Mutations in a minibinder against a Hyphomicrobiales recombinase family protein

The target is a recombinase family protein from Hyphomicrobiales, possibly a single domain of it, and the binder is an 88-residue minibinder.

Target sequence: MACVGYARISAIGQSLEVQRDRLQREGIDKLFEEKRSGVDANRPALKQCLDYLREGDMLMVSRIDRLARSAEDLLRIVRELEAKQATLKVPDQFIDTRDAAGKAFL

Starting binder sequence: SREELIKEYEKMGKAIVELTELFYERYGIPMAKFFYQLMRLHGFSEEDIEEMKEELKGLSEKEFMKKAKKVAKKFVNKKLKKELKKLQ

This is the structural model for those sequences.
Amino acid sequence: MACVGYARISAIGQSLEVQRDRLQREGIDKLFEEKRSGVDANRPALKQCLDYLREGDMLMVSRIDRLARSAEDLLRIVRELEAKQATLKVPDQFIDTRDAAGKAFL
Amino acid sequence: SREELIKEYEKMGKAIVELTELFYERYGIPMAKFFYQLMRLHGFSEEDIEEMKEELKGLSEKEFMKKAKKVAKKFVNKKLKKELKKLQ
Repeated sequence: MACVGYARISAIGQSLEVQRDRLQREGIDKLFEEKRSGVDANRPALKQCLDYLREGDMLMVSRIDRLARSAEDLLRIVRELEAKQATLKVPDQFIDTRDAAGKAFL
Repeated sequence: SREELIKEYEKMGKAIVELTELFYERYGIPMAKFFYQLMRLHGFSEEDIEEMKEELKGLSEKEFMKKAKKVAKKFVNKKLKKELKKLQ
């Protein structure tokens, strides 16, 4: 299992360095970063990140708005993660999809 | 255009609800925890969030999901109306 970080400058301006430091404190194994702020749907580092993920790997972002600009966008990404049997963790927003207890605990 | 904006806001509401349900059913993430984060993603104010919370507090997950559909539509339409006025 690898813990793979993804970082992107938002239009609000939080630096990549702040995001990188936050993700590294979680102990990520690899980091993908977008090089430009204001990136449209053609986010090449995100595409590379999703292609890198294997079954059992975890994608980590510091906040949801670094990963997705809308619920629709997030839904598409989550479905791609599910298709790969990969998980999502957003530590600052207390989201961790690894805790999938529902199927085993009726 | 006005029609594109209306369609976009309809998609927003549906996606928020679908994700909220998915994360609860698939990953056990409480609906109230995730629903408001999705609303914040779309720029709803903390004042709006507190209004939503007053409508949704004290509900079971099943009751939350039923009412969240109505609440999402209500607040998404409210935001849409504000955006449409800016086009005039």

The target site combines a helical surface (Ala71, Glu72, Leu74, Leu75, Val78, Arg79 and Glu82), the stretch from Ile64 to Ser70 that precedes it, and a short strand with its flanking residues, from Gln93 to Thr97. The binder meets it mainly through its first two helices. All structures and binding changes here are computed, and none has been checked by experiment. Mutations are always in the binder, and each design is compared with the reference, the best design up to that point.

Under Ala15→Lys + Leu19→Tyr + Gln37→Tyr + Leu41→Met, predicted affinity for the target falls sharply. No reliable complex emerges. In the starting design, binder Ala15 and Leu19 lie against the helix around target Ala71, Gln37 hydrogen-bonds to target Gln93, and Leu41 rests on the stretch around target Ile64. Longer or bulkier side chains may crowd these sites, though no single mutation can be blamed.

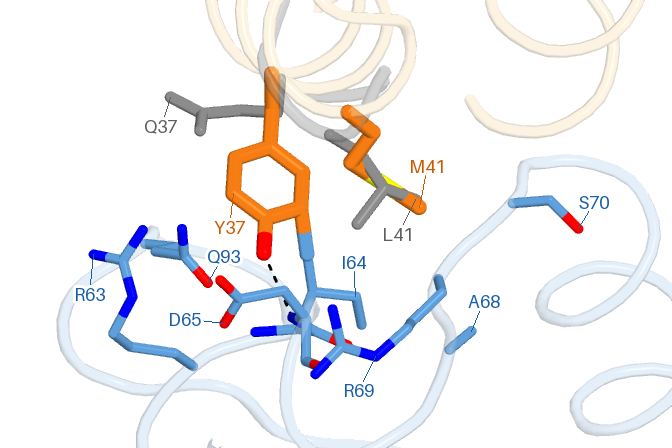
Leu41→Met and Gln37→Tyr near target Ile64, Arg69 and Gln93, with old side chains in gray, new ones in orange and target residues in blue. In every panel, a dashed line is a polar contact in that particular model; the discussion ignores those that don't recur across predictions.

For Leu19→Val + Leu22→Tyr, the predicted binding outlook is positive. Binder Leu22 only grazed the target, whereas Tyr22 lies on target Leu75 and hydrogen-bonds to target Glu82. The smaller Val19 keeps target Ala71 and Leu75 but gives up Leu74, which binder Phe23 and Phe34 now reach. Binder Glu18 loses its salt bridge to target Arg79. Tyrosine plausibly suits this spot because its ring covers nonpolar surface while its hydroxyl reaches an acid. This design becomes the reference.

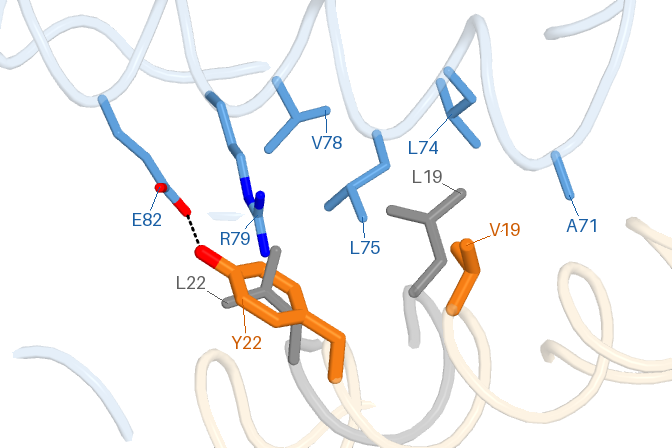
Leu19→Val and Leu22→Tyr beside target Ala71, Leu74, Leu75 and Glu82.

Once Arg26→Gly + Phe34→Met is introduced, the binder is predicted to be neither tighter nor weaker. The salt bridge from binder Arg26 to target Glu82 disappears, and Met34 keeps target Ile95 but not Leu74. The salt bridge seems dispensable here, perhaps because binder Tyr22 and Tyr27 still hydrogen-bond to the same acid. The reference is unchanged.

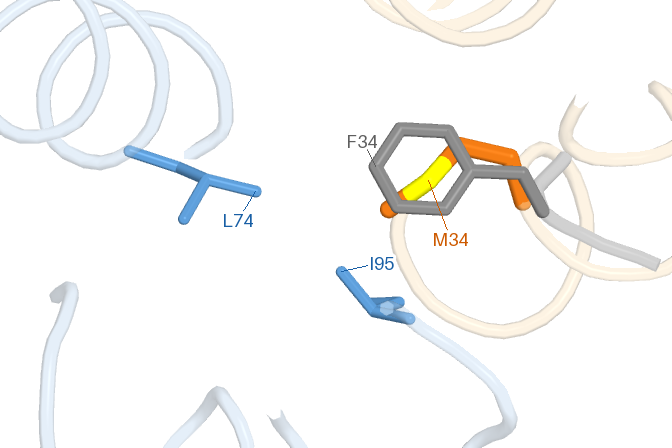
Phe34→Met with target Leu74 and Ile95.

Under Gln37→Glu + Leu38→Met, computed affinity holds steady. Binder Glu37 hydrogen-bonds to target Gln93 as the glutamine did. Met38 extends beyond target Ala71 to Ile64 and Leu74, but the wider contact brings no evident benefit, and neither mutation is kept.

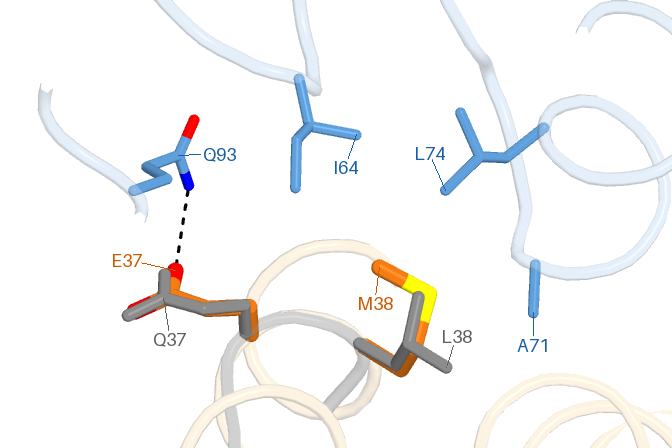
Leu38→Met and Gln37→Glu with target Ile64, Ala71, Leu74 and Gln93.

With Tyr22→His + Tyr27→Thr + Lys33→Glu + His42→Tyr, the outlook for modelled binding is strongly negative. The binder has no dependable placement. Both tyrosines that bonded to target Glu82 are replaced by shorter residues, and binder His42, which bonded to the backbone of target Ala71, gives way to a larger ring. Losing these polar anchors together may explain the result.

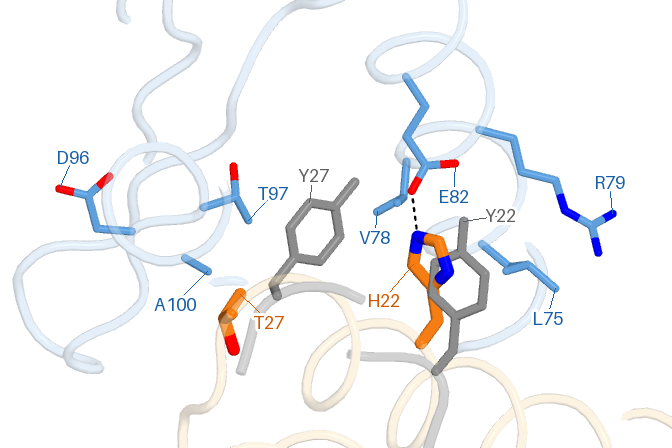
Tyr27→Thr and Tyr22→His near target Leu75, Val78, Glu82 and Thr97.

Once Val19→Ala + Phe23→Leu + Lys33→Glu + Gln37→Pro is introduced, the binder is expected to bind more weakly. Binder Ala19 no longer reaches target Ala71, Leu23 loses target Leu74, and Pro37 cannot maintain the hydrogen bond to target Gln93. Glu33 makes only glancing contact. Thinner nonpolar packing is a likely cost, and proline may also disturb the second helix.

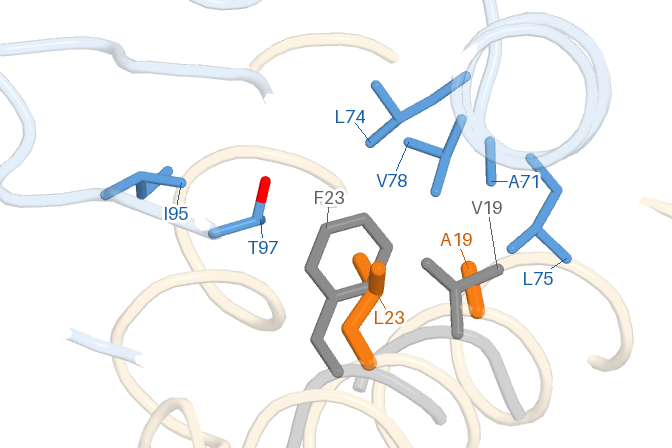
Phe23→Leu and Val19→Ala with target Ala71, Leu74, Leu75 and Val78.

Under Ala15→Asp + Ile29→Val + Phe34→Ile + Lys67→Arg, predicted affinity goes up. Binder Ile34 keeps target Ile95 and releases Leu74, while Val29 largely withdraws from Ile95. Binder Phe23 now reaches Ile95, and Leu41 adds target Ala68, so the smaller side chains may let their neighbors seat better. The contacts explain the gain only in part, since Asp15 sits near the like-charged target Glu72 and Arg67 has no stable contact. All four mutations enter the new reference.

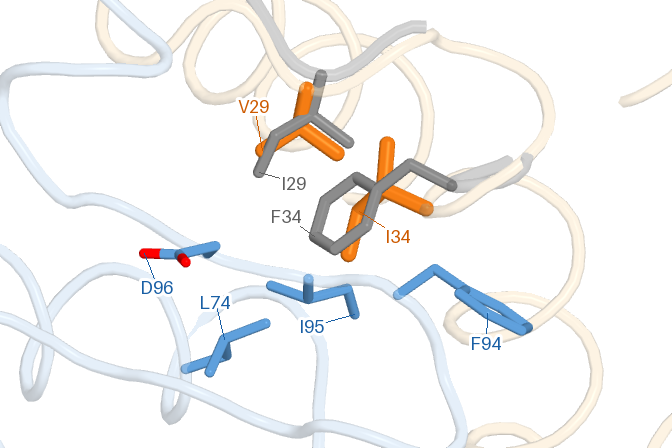
Phe34→Ile and Ile29→Val with target Leu74, Phe94, Ile95 and Asp96.

For Asp15→Tyr + Tyr22→Ile + Lys33→Arg + Leu41→Phe, the computed outlook is strongly negative. The binder shifts on the target. Phe41 leaves the stretch from target Ile64 to Ser70 for Asp92 and Gln93, and binder Tyr15 moves onto target Ala68, Arg69 and Ser70. Ile22 cannot hydrogen-bond to target Glu82, Arg33 loses target Phe94, and binder Lys11 loses its salt bridge to target Glu72. The new rings may not fit the original arrangement.

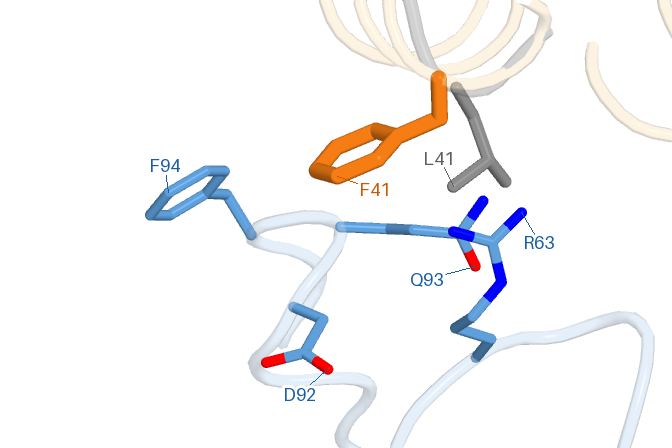
Leu41→Phe near target Arg63, Asp92 and Gln93, with the old binder laid onto the new pose.

Once Asp15→Ala + Val19→Leu + Tyr22→Leu + Ile34→Phe is introduced, the model gives a much weaker binder. These mutations restore four starting residues. The unfavorable charge pairing at position 15 goes, and Leu19 regains target Leu74, but binder Phe23 loses that residue. Leu22 gives up the bond to target Glu82 and hardly meets Leu75. The outcome supports the earlier changes as a group.

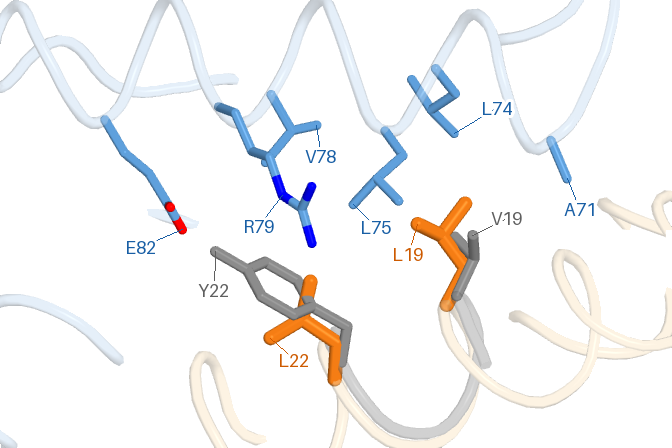
Val19→Leu and Tyr22→Leu beside target Leu74, Leu75, Arg79 and Glu82.

Under Val19→Leu + Tyr22→Arg + Phe23→Ala + Ile34→Val, predicted affinity drops steeply. Binder Arg22 forms a salt bridge with target Glu82, but lies near the positive target Arg79 and no longer covers Leu75. Binder Ala23 and Val34 lose steady contact with the target, and Leu19 trades target Ala71 for Leu74. The new ion pair apparently cannot offset the packing lost on target Val78 and Ile95.

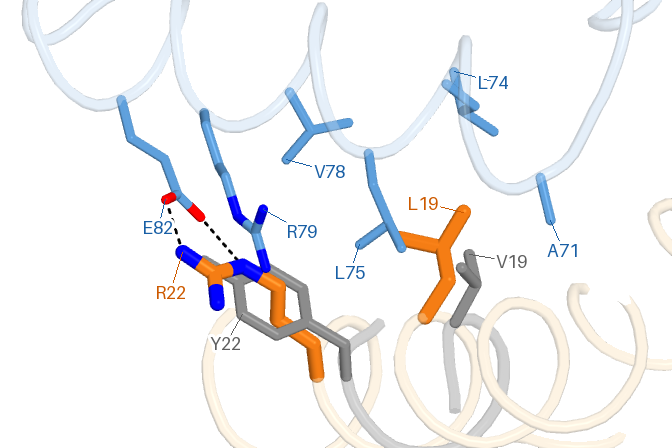
Tyr22→Arg and Val19→Leu with target Leu75, Arg79 and Glu82.

With Phe23→Asn + Tyr24→Lys + Tyr27→His + Lys33→Glu, the predicted outlook is very poor. No well-defined complex is obtained. A small polar residue replaces the binder ring that spanned target Leu74, Val78 and Ile95, and histidine may be too short to reproduce the bond from Tyr27 to target Glu82. Binder Lys33 had rested on target Phe94, whereas Tyr24 had no steady contact and could matter through the fold.

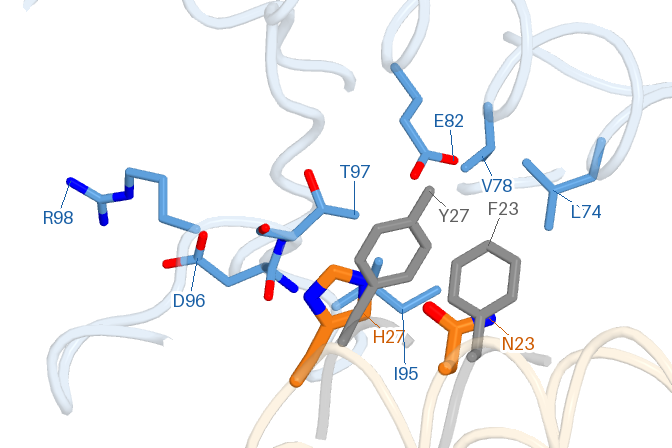
Tyr27→His and Phe23→Asn near target Leu74, Val78, Glu82 and Ile95.

Once Phe23→Met + Tyr27→His is introduced, the binder is expected to be far weaker. Its position on the target is again uncertain. With binder Tyr24 and Lys33 intact, changing this pair alone is enough to produce the loss. Methionine is nonpolar but lacks a broad, rigid face, although its effect cannot be separated from that of His27.

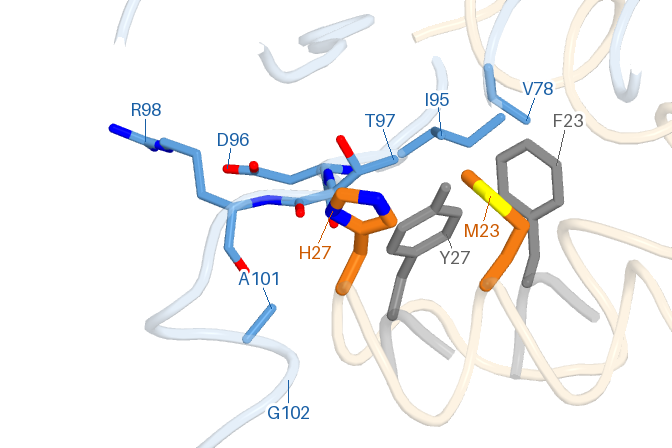
Tyr27→His and Phe23→Met near target Val78, Ile95 and Thr97, with the variant laid onto the earlier pose.

Under Lys11→Arg + Phe23→Gln + Arg26→Asn + Tyr27→Leu, computed affinity goes down sharply. The modelling yields no trustworthy binding mode. Binder Arg11 retains the charge that paired with target Glu72, but Asn26 loses the charge that paired with target Glu82, and Leu27 has no hydroxyl to offer it. Since position 26 tolerated glycine earlier, the loss of the rings at 23 and 27 is the likelier cause.

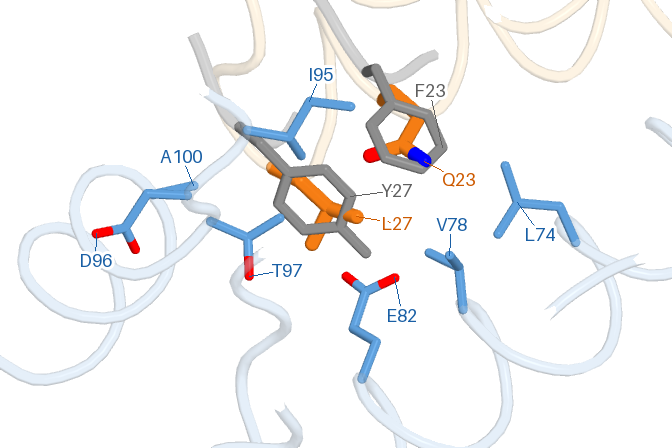
Tyr27→Leu and Phe23→Gln near target Leu74, Val78, Glu82 and Ile95.

For Gly28→Asn + Ile34→Tyr, the modelled outlook is strongly negative. Binder Tyr34 still contacts target Ile95, but binder Phe23 no longer does, and Tyr22 loses target Arg79. Asn28 merely brushes target Lys103. The tyrosine may compete with Phe23 for space, or the binder loop may need glycine's flexibility; these modest contact changes do not settle why the loss is so large.

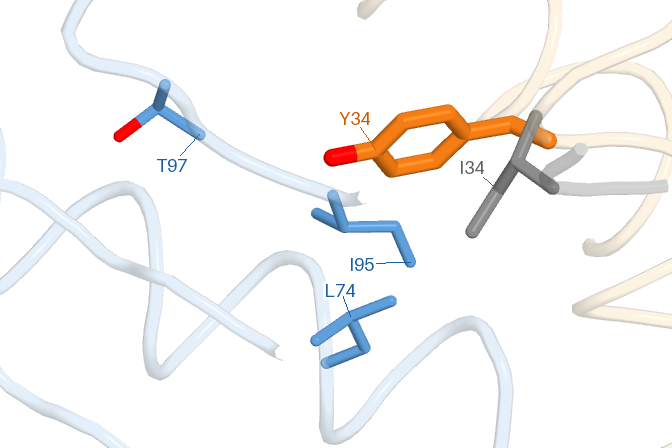
Ile34→Tyr with target Leu74, Ile95 and Thr97.

Once Asp15→Asn + Tyr22→Phe + Glu25→Asp + Tyr27→Thr is introduced, the binder is predicted to become much weaker. Binder Phe22 lies on target Val78 and Glu82, and Thr27 keeps only target Thr97, so both tyrosine hydrogen bonds to Glu82 are gone. Binder Lys33 and Ile34 also lose the target strand. Asn15 removes a like-charge pairing and binder Glu18 regains its salt bridge to target Arg79, apparently without compensating. Asp25 makes little contact.

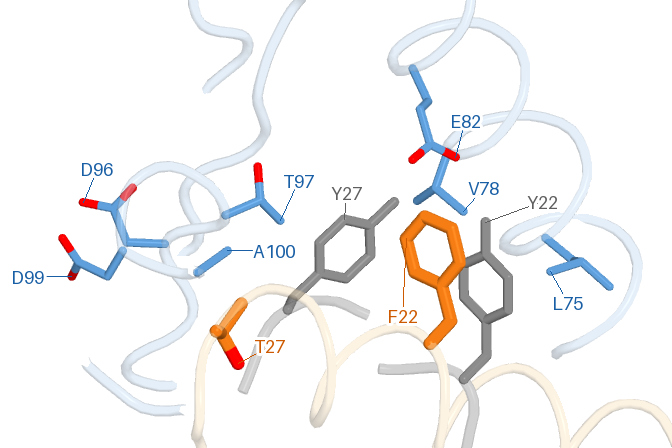
Tyr27→Thr and Tyr22→Phe with target Leu75, Val78, Glu82 and Thr97.

Under Tyr22→Arg + Phe23→Thr + Val29→Phe + Leu41→Phe, expected affinity falls a long way. No convincing complex forms in the model. The binder loses two central rings and gains bulk both at position 29, beside the target strand, and at position 41, where leucine fitted along target Ile64 to Ser70. Aromatic residues at these sites do not appear to substitute for those removed.

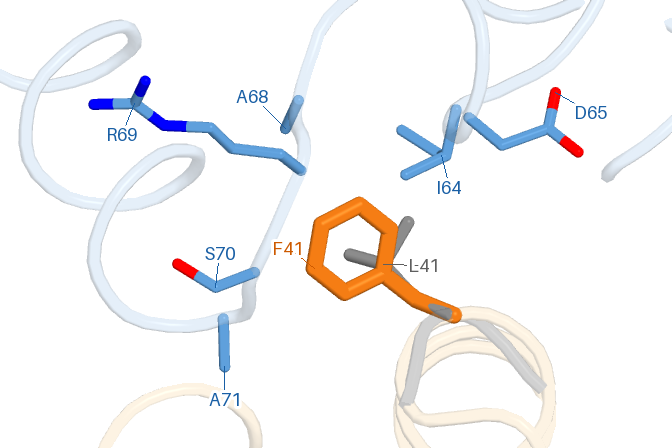
Leu41→Phe near target Ile64, Asp65, Ala68, Arg69 and Ser70, with the variant laid onto the earlier pose.

With Tyr22→Glu + Tyr27→Trp + Gly28→Glu + Leu41→Lys, the computed outlook is again strongly negative. The binder's placement is unresolved. In the reference geometry, Glu22 would face the like-charged target Glu82, Trp27 would lack the hydroxyl that bonded to it, and Lys41 would put a charge into a closely packed site. Any of these, or the loss of the loop glycine, could contribute.

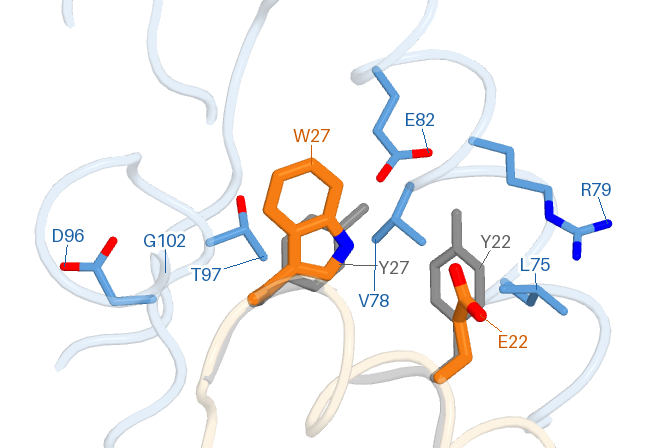
Tyr27→Trp and Tyr22→Glu near target Leu75, Arg79, Glu82 and Thr97, with the variant laid onto the earlier pose.

The best design overall carries Ala15→Asp + Leu19→Val + Leu22→Tyr + Ile29→Val + Phe34→Ile + Lys67→Arg. It is predicted to bind far better than the starting design, and its interface is modelled with confidence.

Final binder sequence: SREELIKEYEKMGKDIVEVTEYFYERYGVPMAKIFYQLMRLHGFSEEDIEEMKEELKGLSEKEFMKRAKKVAKKFVNKKLKKELKKLQ

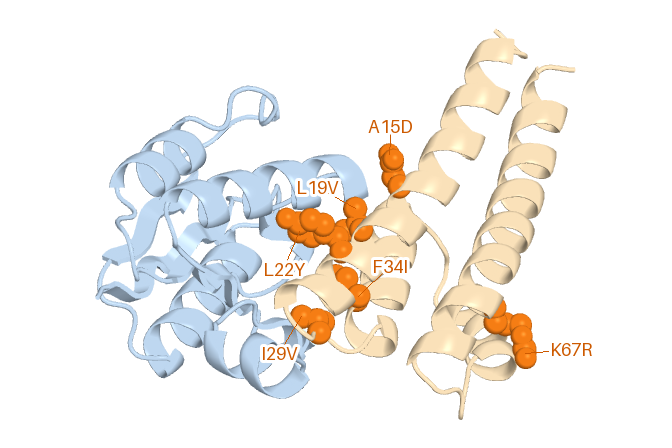
The whole final complex, with the target in pale blue, the binder in pale orange and the side chains that differ from the start as orange spheres.

The predictions favor an aromatic cluster on the binder's first helix: Phe23 across target Leu74, Val78 and Ile95, flanked by Tyr22 and Tyr27, whose hydroxyls bond to target Glu82. Every design that replaces one of these fares worse, though always with other mutations present. Around them, the favored side chains are compact and nonpolar, with Val19 on target Ala71 and Leu75, Ile34 on target Ile95, and Leu41 along target Ile64 to Ser70. Binder Lys11 and His42 add polar contacts to target Glu72 and the Ala71 backbone. There is more latitude at binder positions 26, 37 and 38, and Asp15 is accommodated without being shown to help. The predictions argue against shrinking or charging the aromatic cluster, placing proline in the second helix, and adding bulky rings at positions 15, 19, 34 or 41.